User: How can a nanobody grip a patch that mixes exposed aromatic rings with charged side chains and open stretches of backbone? Covering the rings should be favorable, but any polar group stripped of water needs a new partner. The target is a TIR domain-containing protein from unclassified Bdellovibrionales, possibly just one domain of it.

Target sequence: MKSIYICHDKSDIFHANQIKNMFELENIVCENLNQADVYLFIFSDSANRSKKVLDELQKIVSLDKKFLTLKYTDKIPSDELSFYIGATQWMDMNKEQSMRDLLSKVLHQIR

Starting nanobody: QVQLQESGGGLVQAGDSLRLSCAASGRTPNFASRGWFRQAPGKEREFVAGINLFDDETHYADFVKGRFTISRDNVKNTVYLQMNSLKPEDTAVYYCAAIGVRNGVTRPHPLIYWGQGTQVTVSS

Predicted starting complex, target first:
Amino acid sequence: MKSIYICHDKSDIFHANQIKNMFELENIVCENLNQADVYLFIFSDSANRSKKVLDELQKIVSLDKKFLTLKYTDKIPSDELSFYIGATQWMDMNKEQSMRDLLSKVLHQIR
Amino acid sequence: QVQLQESGGGLVQAGDSLRLSCAASGRTPNFASRGWFRQAPGKEREFVAGINLFDDETHYADFVKGRFTISRDNVKNTVYLQMNSLKPEDTAVYYCAAIGVRNGVTRPHPLIYWGQGTQVTVSS
């Protein structure tokens, strides 16, 4: 069974659920932080100020796992956030077809 | 294996300066970020400063802004933390850290690497 974890601030739950529902249609489940195959981070204005996000990202970069940043804002990342996400791939989620492109990219990473 | 080795810690008085160094050796990956964290007894490890190696952008925790400066020497594969105007609350073990990706991997697998730590003690 292939799996994802979506790291997000609590106020981004709507975007997280859209992504979760899309992957569930492909039989890709959301697992807890320590057990996923691919890690997705929702980068938004609220994530940029989120202690939860910082704590989770520190754990995620310790796991040596595939990690993708999903950009929902044009704001510059905060100082500590920039340290963690500088090595990730980025996808612009404000583009047409961004959800389809995300699905394709993750499917290539886990298959 | 990557090895990160800190040096330059010690005992100083409040108001003093100290420079920490962190050399990377071994089979080093492409580093995206290098930085410093610290941990005081009974507290969680906390971010202090970082540098993005692609563009040299520097980042600092609020509690050190204006006092600490991160820099690097690519030839020596070393990062530095210049700590000025030290306060007793800066007393901690300072760890260098680096985030890299494995060479030859087509998908990013960011992995953080840690040094062993160097003690900084600031007496009042």

Expert: The structures here are computed, and each verdict on binding comes from scoring a predicted interface, not from measurement. Numbering runs sequentially along each chain, without an antibody scheme.

In the starting model, binder S33, F37, F47 and I99 surround target F83, while binder H59, Y60 and K65 make polar contacts with target D79. The binder's CDR3 loop runs past target V61, S62, D64, F67 and Q89. Each design is compared with the parent, meaning the best design so far.

User: What does R102L+T106S do to the binder?

Expert: In CDR3, R102 forms a salt bridge with target D64, and T106 grazes target Q89. The design ranks worse. L102 hardly reaches D64 and S106 has no steady partner. Binder H109 gains a hydrogen bond to D64, but P108 loses its packing on Q89. The missing charge pair is a plausible cause, though the replacements are not separated.

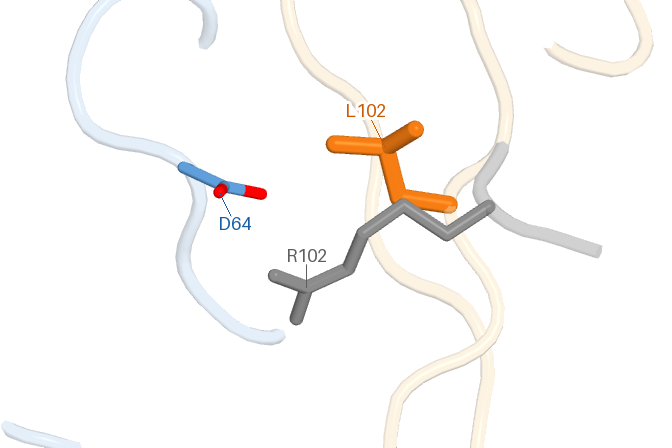
R102L beside target D64, with the old side chain gray, the new one orange and the target blue. These views use one predicted model apiece and draw its polar contacts as dashes; the discussion ignores those that don't recur across predictions.

User: And A97N?

Expert: A97, at the base of CDR3, lightly touches target F83. This design scores far below the parent, and no reliable pose emerges. A larger, polar side chain may fit poorly beside the ring, but there are no trustworthy new contacts to confirm that.

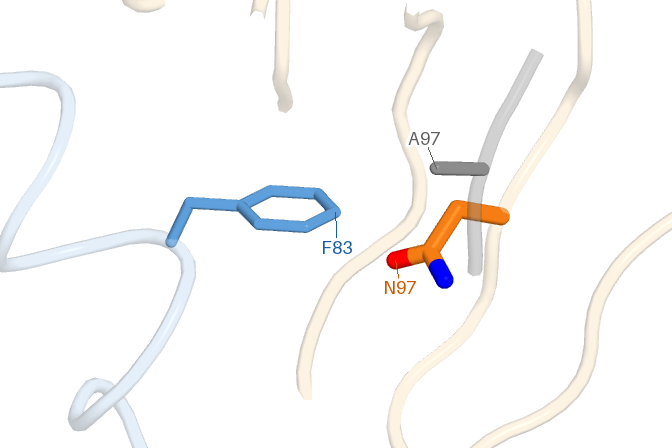
A97N near target F83.

User: What about R102V+L111R?

Expert: R102 pairs with target D64, and L111, also in CDR3, lies against target S62 and D64. Predicted binding is much weaker. V102 makes no lasting contact, while the new arginine bridges to D64 but leaves S62. Apparently a salt bridge from position 111 cannot make up for the original arrangement.

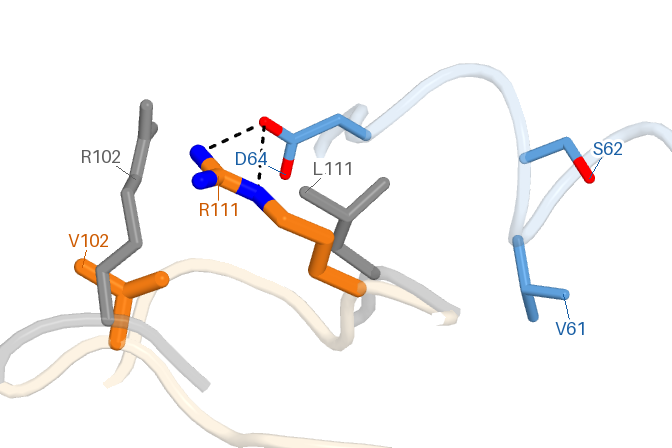
R102V+L111R with target V61, S62 and D64.

User: How does G50T+R102S fare?

Expert: G50 in CDR2 just brushes target F83, and R102 supplies the bridge to target D64. The pair is predicted to destabilize the complex. S102 loses the bridge, and T50 presses on F83. Binder A97 and I112 now meet that ring as F47 leaves it, and binder F37 and I99 lose target Y84. Either the rearranged aromatic packing or the lost charge could be responsible.

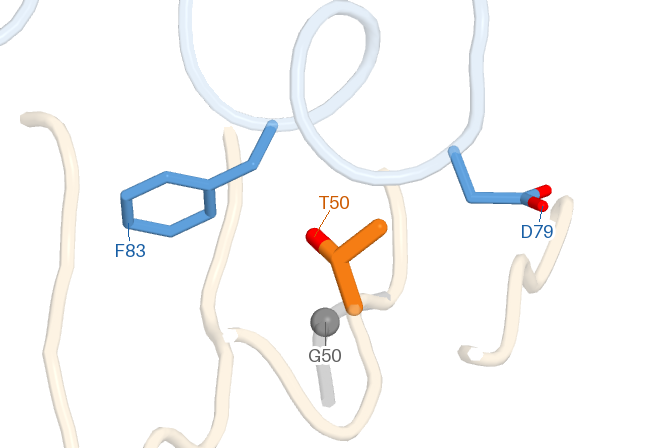
G50T with target D79 and F83.

User: What happens with P110L+I112A?

Expert: In CDR3, P110 rests on target F67, while I112 contacts target V61 and S62 and shares a backbone hydrogen bond with V61. The result scores below the parent. L110 reaches target V61, F67 and T88, and A112 keeps the backbone bond but loses S62. Binder I99 also loses target Y84. New hydrogen bonds appear at target Q89 and D64, so added contacts need not mean a better fit.

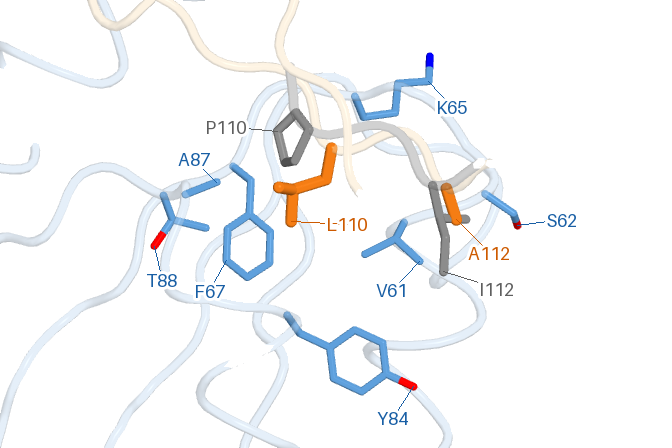
P110L+I112A among target V61, S62, F67 and T88.

User: And R107H+L111M?

Expert: R107 in CDR3 leans on target Q109, close to the like charge of target K66, and L111 contacts target S62 and D64. Predicted binding is weaker. Yet H107 adds a hydrogen bond to Q109 and M111 keeps both partners, so the contacts do not explain the decline.

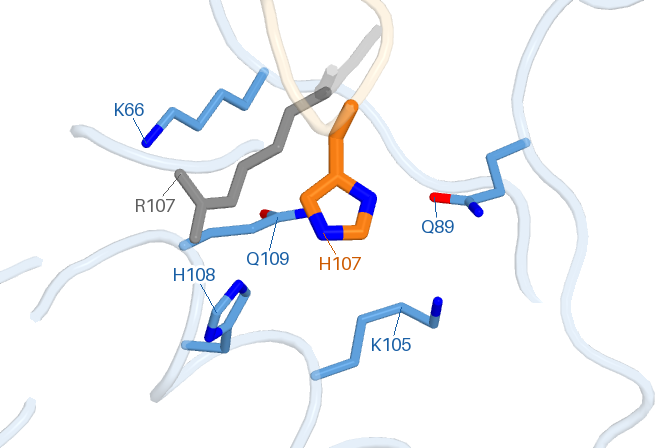
R107H near target K66, Q89 and Q109.

User: What does G50T+T106I give?

Expert: G50 has only a glancing contact with target F83, as T106 does with target Q89. This design ranks far worse and has no dependable pose. Both designs containing G50T fall behind, which suggests limited room beside F83, although neither tests that replacement alone.

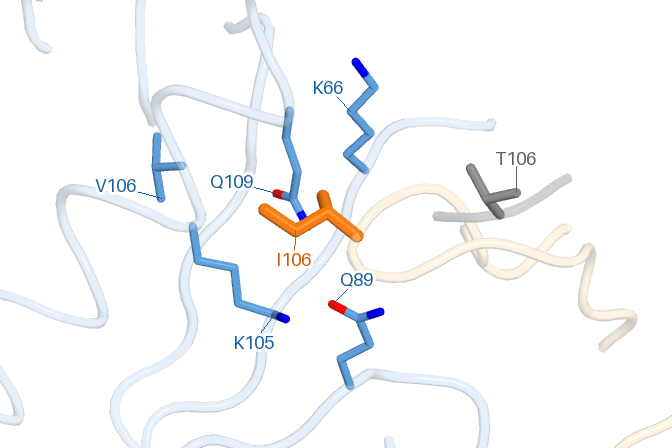
T106I laid onto the parent's pose, near target K66, Q89 and Q109.

User: What about V105I?

Expert: V105 sits in CDR3 without a steady target contact. The design scores about level with the parent, which stays. I105 finds no partner either, so the extra carbon probably has little to act on.

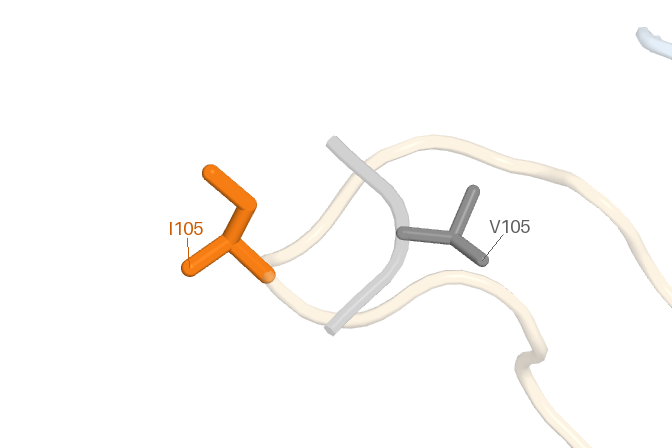
V105I with the old binder laid onto the new pose and no target residue close enough to draw.

User: How about I99D+I112P?

Expert: I99 in CDR3 lies against target F83 and Y84. I112 touches target V61 and S62 and bonds to the V61 backbone. The replacements are predicted to destabilize the complex greatly, leaving the pose uncertain. Aspartate would put a charge against aromatic rings, while proline restricts the backbone and lacks an amide hydrogen. Either could be costly.

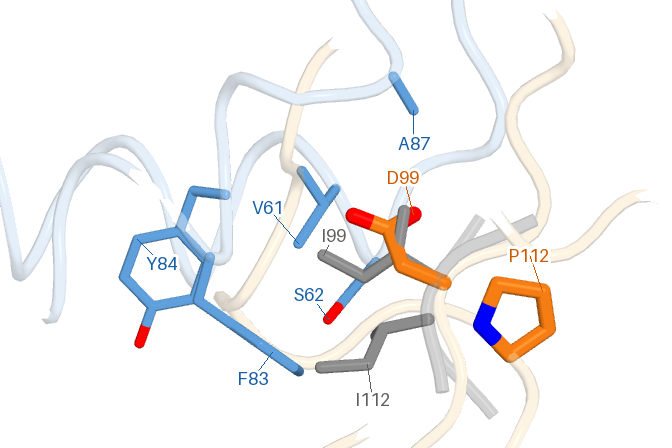
I99D+I112P laid onto the parent's pose, with target V61, S62, F83 and Y84.

User: And R34M+G104L?

Expert: R34 in CDR1 grazes target F83, and G104 in CDR3 has no regular partner. The design ranks better and becomes the parent, so both replacements carry forward. M34 still only grazes F83, L104 makes no steady contact, and binder I99 loses target Y84. These contacts do not explain the gain. An effect on the nanobody's own packing or loop shape is possible, but neither replacement can be given the credit.

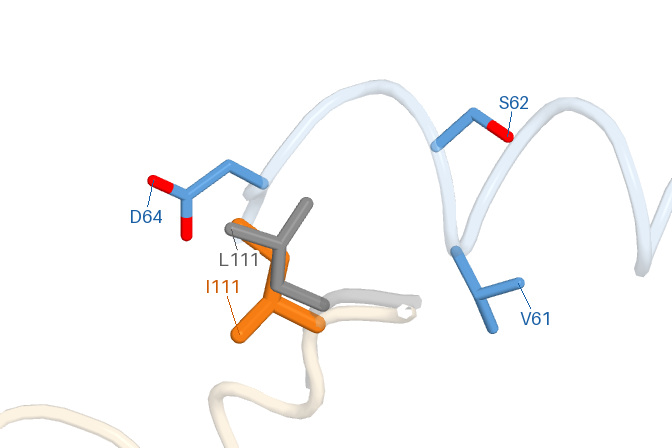
R34M beside target F83.

User: What does S33R+F54A do?

Expert: S33 in CDR1 sits against target F83 and hydrogen bonds to its backbone, while F54 in CDR2 skims target A87. Predicted binding is weaker than for the new parent. R33 touches target F83 and G86 but bonds to the backbone of target S82 instead. A54 has no steady contact, and binder P110 loses target V61. The short serine may place its bond better, or the missing ring may matter.

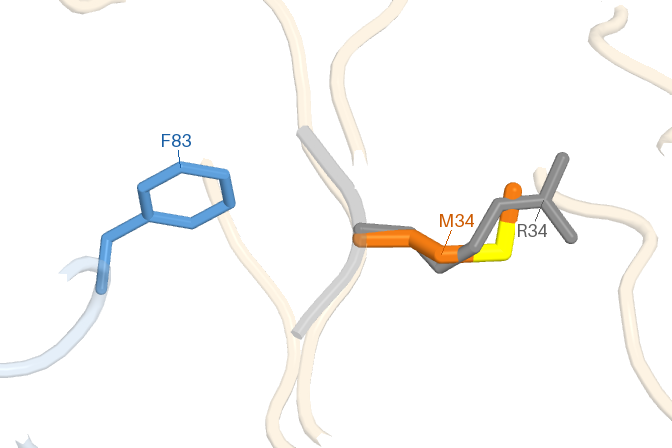
R34M, carried in the parent, beside target F83.

User: What about H109R?

Expert: H109 in CDR3 lies along target K65 and K66 in this parent. The ranking is essentially unchanged, so histidine stays. R109 keeps those contacts and adds a salt bridge to target D64. The nearby lysines, or the cost of taking charges out of water, may cancel the benefit.

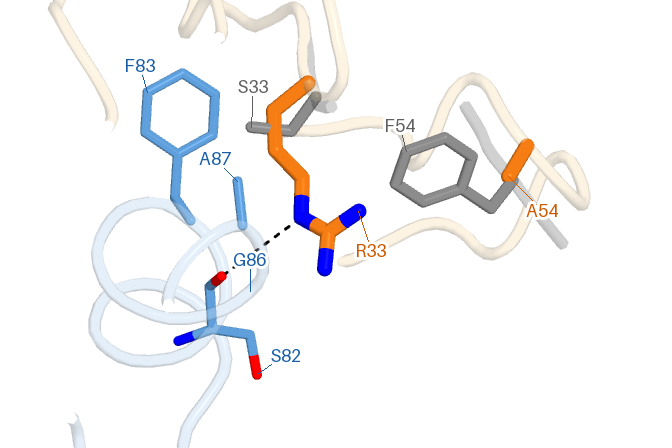
S33R+F54A with target S82, F83, G86 and A87.



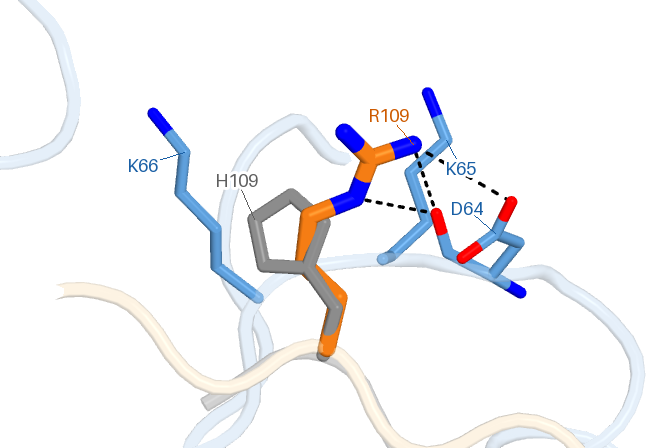
H109R with target D64, K65 and K66.

User: And P108V?

Expert: P108 in CDR3 rests on target Q89 and, in this parent, shares a backbone hydrogen bond with target F67. The replacement is predicted to stabilize the complex, and it joins R34M+G104L in the parent. V108 keeps both contacts. Binder R107 gains a backbone-to-backbone bond with Q89, and H109 now touches and hydrogen bonds to target D64. Removing the proline ring probably lets the loop settle more closely along the target.

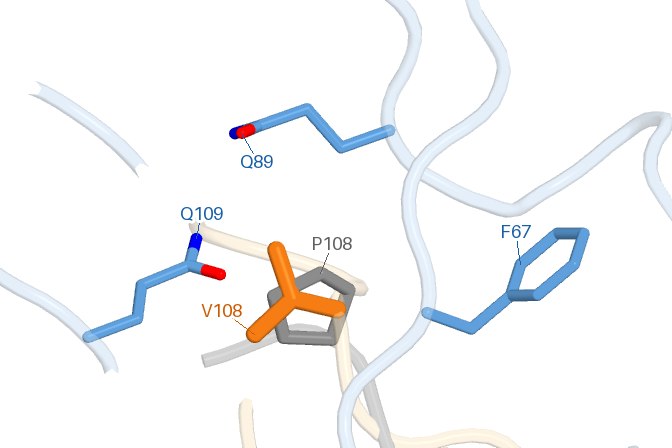
P108V with target F67, Q89 and Q109.

User: How does F54Q+L111N fare?

Expert: F54 now lies against target A87, and L111 against target S62 and D64. The design scores below the parent. Q54 loses A87, N111 keeps only D64, and binder T106 loses its backbone bond to target Q89. Both replacements trade a nonpolar side chain for an amide, which likely sacrifices useful packing.

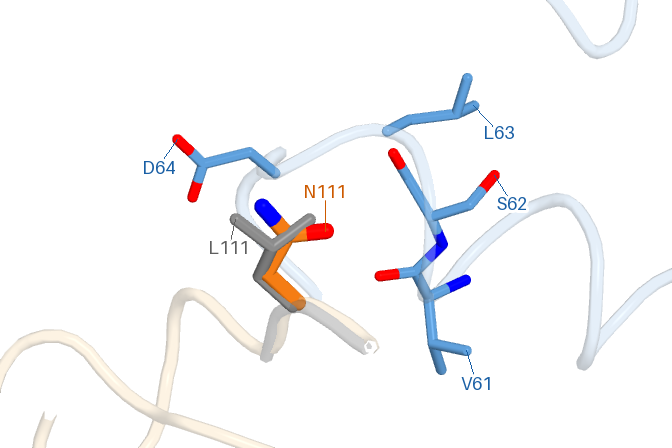
L111N near target V61, S62, L63 and D64.

User: What happens with T106G+P110I?

Expert: The T106 backbone bonds to target Q89, and P110 nestles among target V61, F67 and T88. This one ranks worse. G106 merely brushes target Q109, and I110 loses T88 while gaining a backbone bond with target K65. Binder R107 gives up target A87, T88 and Q89, bonding to the backbone of target R111 and approaching the positive charge of target K66. The loop seems to slip out of its favored alignment.

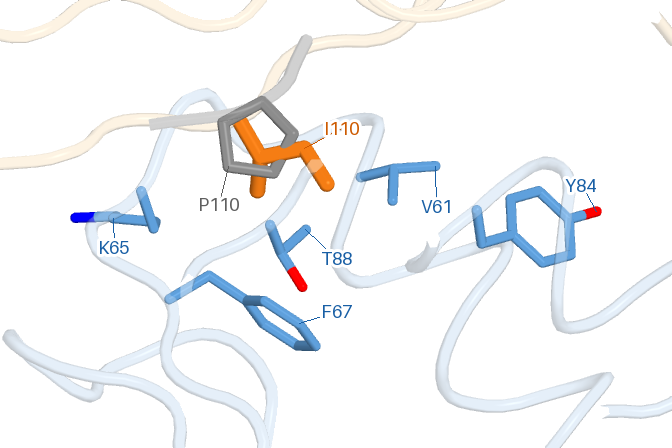
P110I among target V61, K65, F67 and T88.

User: What does V105I do in this parent?

Expert: V105 still lacks a consistent partner on the target. Predicted binding is about the same, and valine stays. I105 makes no steady contact here either, consistent with a side chain outside the interface.

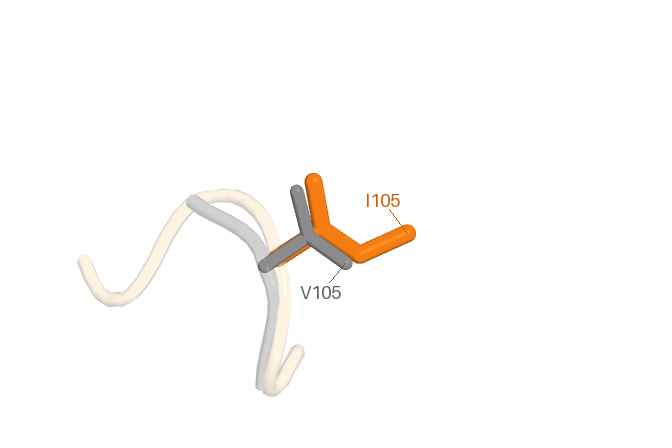
V105I, with no target residue near enough to draw.

User: And A32R+I99V?

Expert: A32 in CDR1 just reaches target A87, while I99 now spans target V61, F83 and Y84. The design scores far below the parent. R32 settles against A87 as binder F54 loses it, and V99 retains only F83. Binder R107 and H109 gain bonds to the target backbone, evidently without compensating. Shortening isoleucine may leave a hydrophobic gap, and arginine may displace F54.

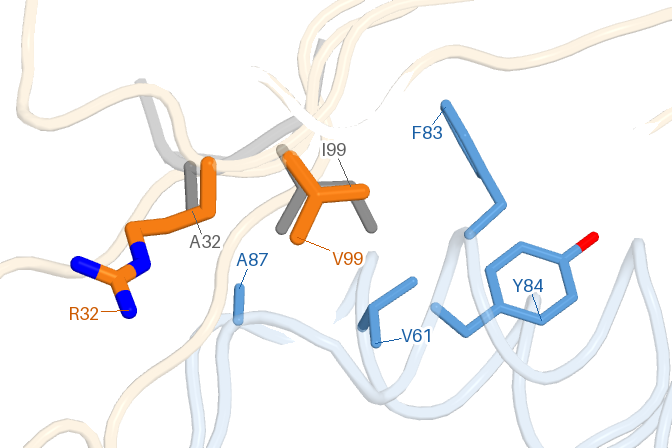
A32R+I99V with target V61, F83, Y84 and A87.

User: Which design is best overall, and what does this target want from a binder?

Expert: The best carries R34M+G104L+P108V. It ranks better than the start and has a confidently predicted interface.

Final sequence: QVQLQESGGGLVQAGDSLRLSCAASGRTPNFASMGWFRQAPGKEREFVAGINLFDDETHYADFVKGRFTISRDNVKNTVYLQMNSLKPEDTAVYYCAAIGVRNLVTRVHPLIYWGQGTQVTVSS

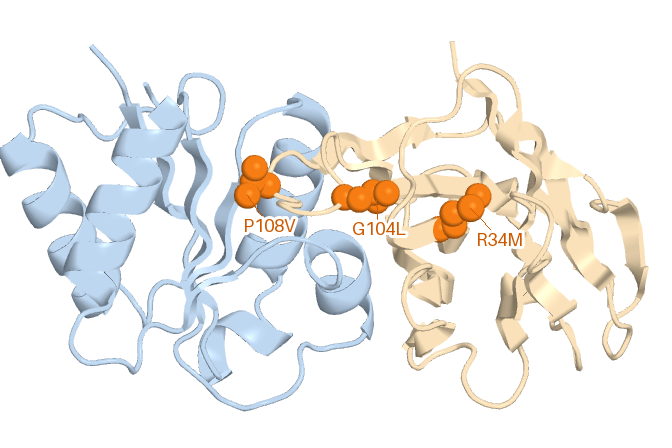
The whole final complex, with the target pale blue, the binder pale orange and the side chains of R34M+G104L+P108V as orange spheres.

The predictions favor a nonpolar cradle for target F83 and Y84, built from binder F37, F47 and I99, with small residues nearby at 33, 50 and 97. Around it, binder H59, Y60 and K65 give target D79 polar partners, and binder F54 covers target A87.

They also favor a CDR3 whose backbone bonds to the target, through binder 106 and 107 to Q89, 108 to F67, and 112 to V61. Valine is preferred to proline at 108, while P110, L111 and I112 supply nonpolar packing and R102 pairs with target D64. Binder M34 and L104 are favored together, for reasons the contacts leave open.

The changes to avoid, judging mostly from paired replacements, are crowding or adding charge beside target F83, shortening binder I99 or I112, removing R102, and exchanging L111. Even L111I alone, which keeps target D64 but loses S62, ranks worse, suggesting that leucine's shape matters there. An extra salt bridge or hydrogen bond does not by itself make predicted binding stronger.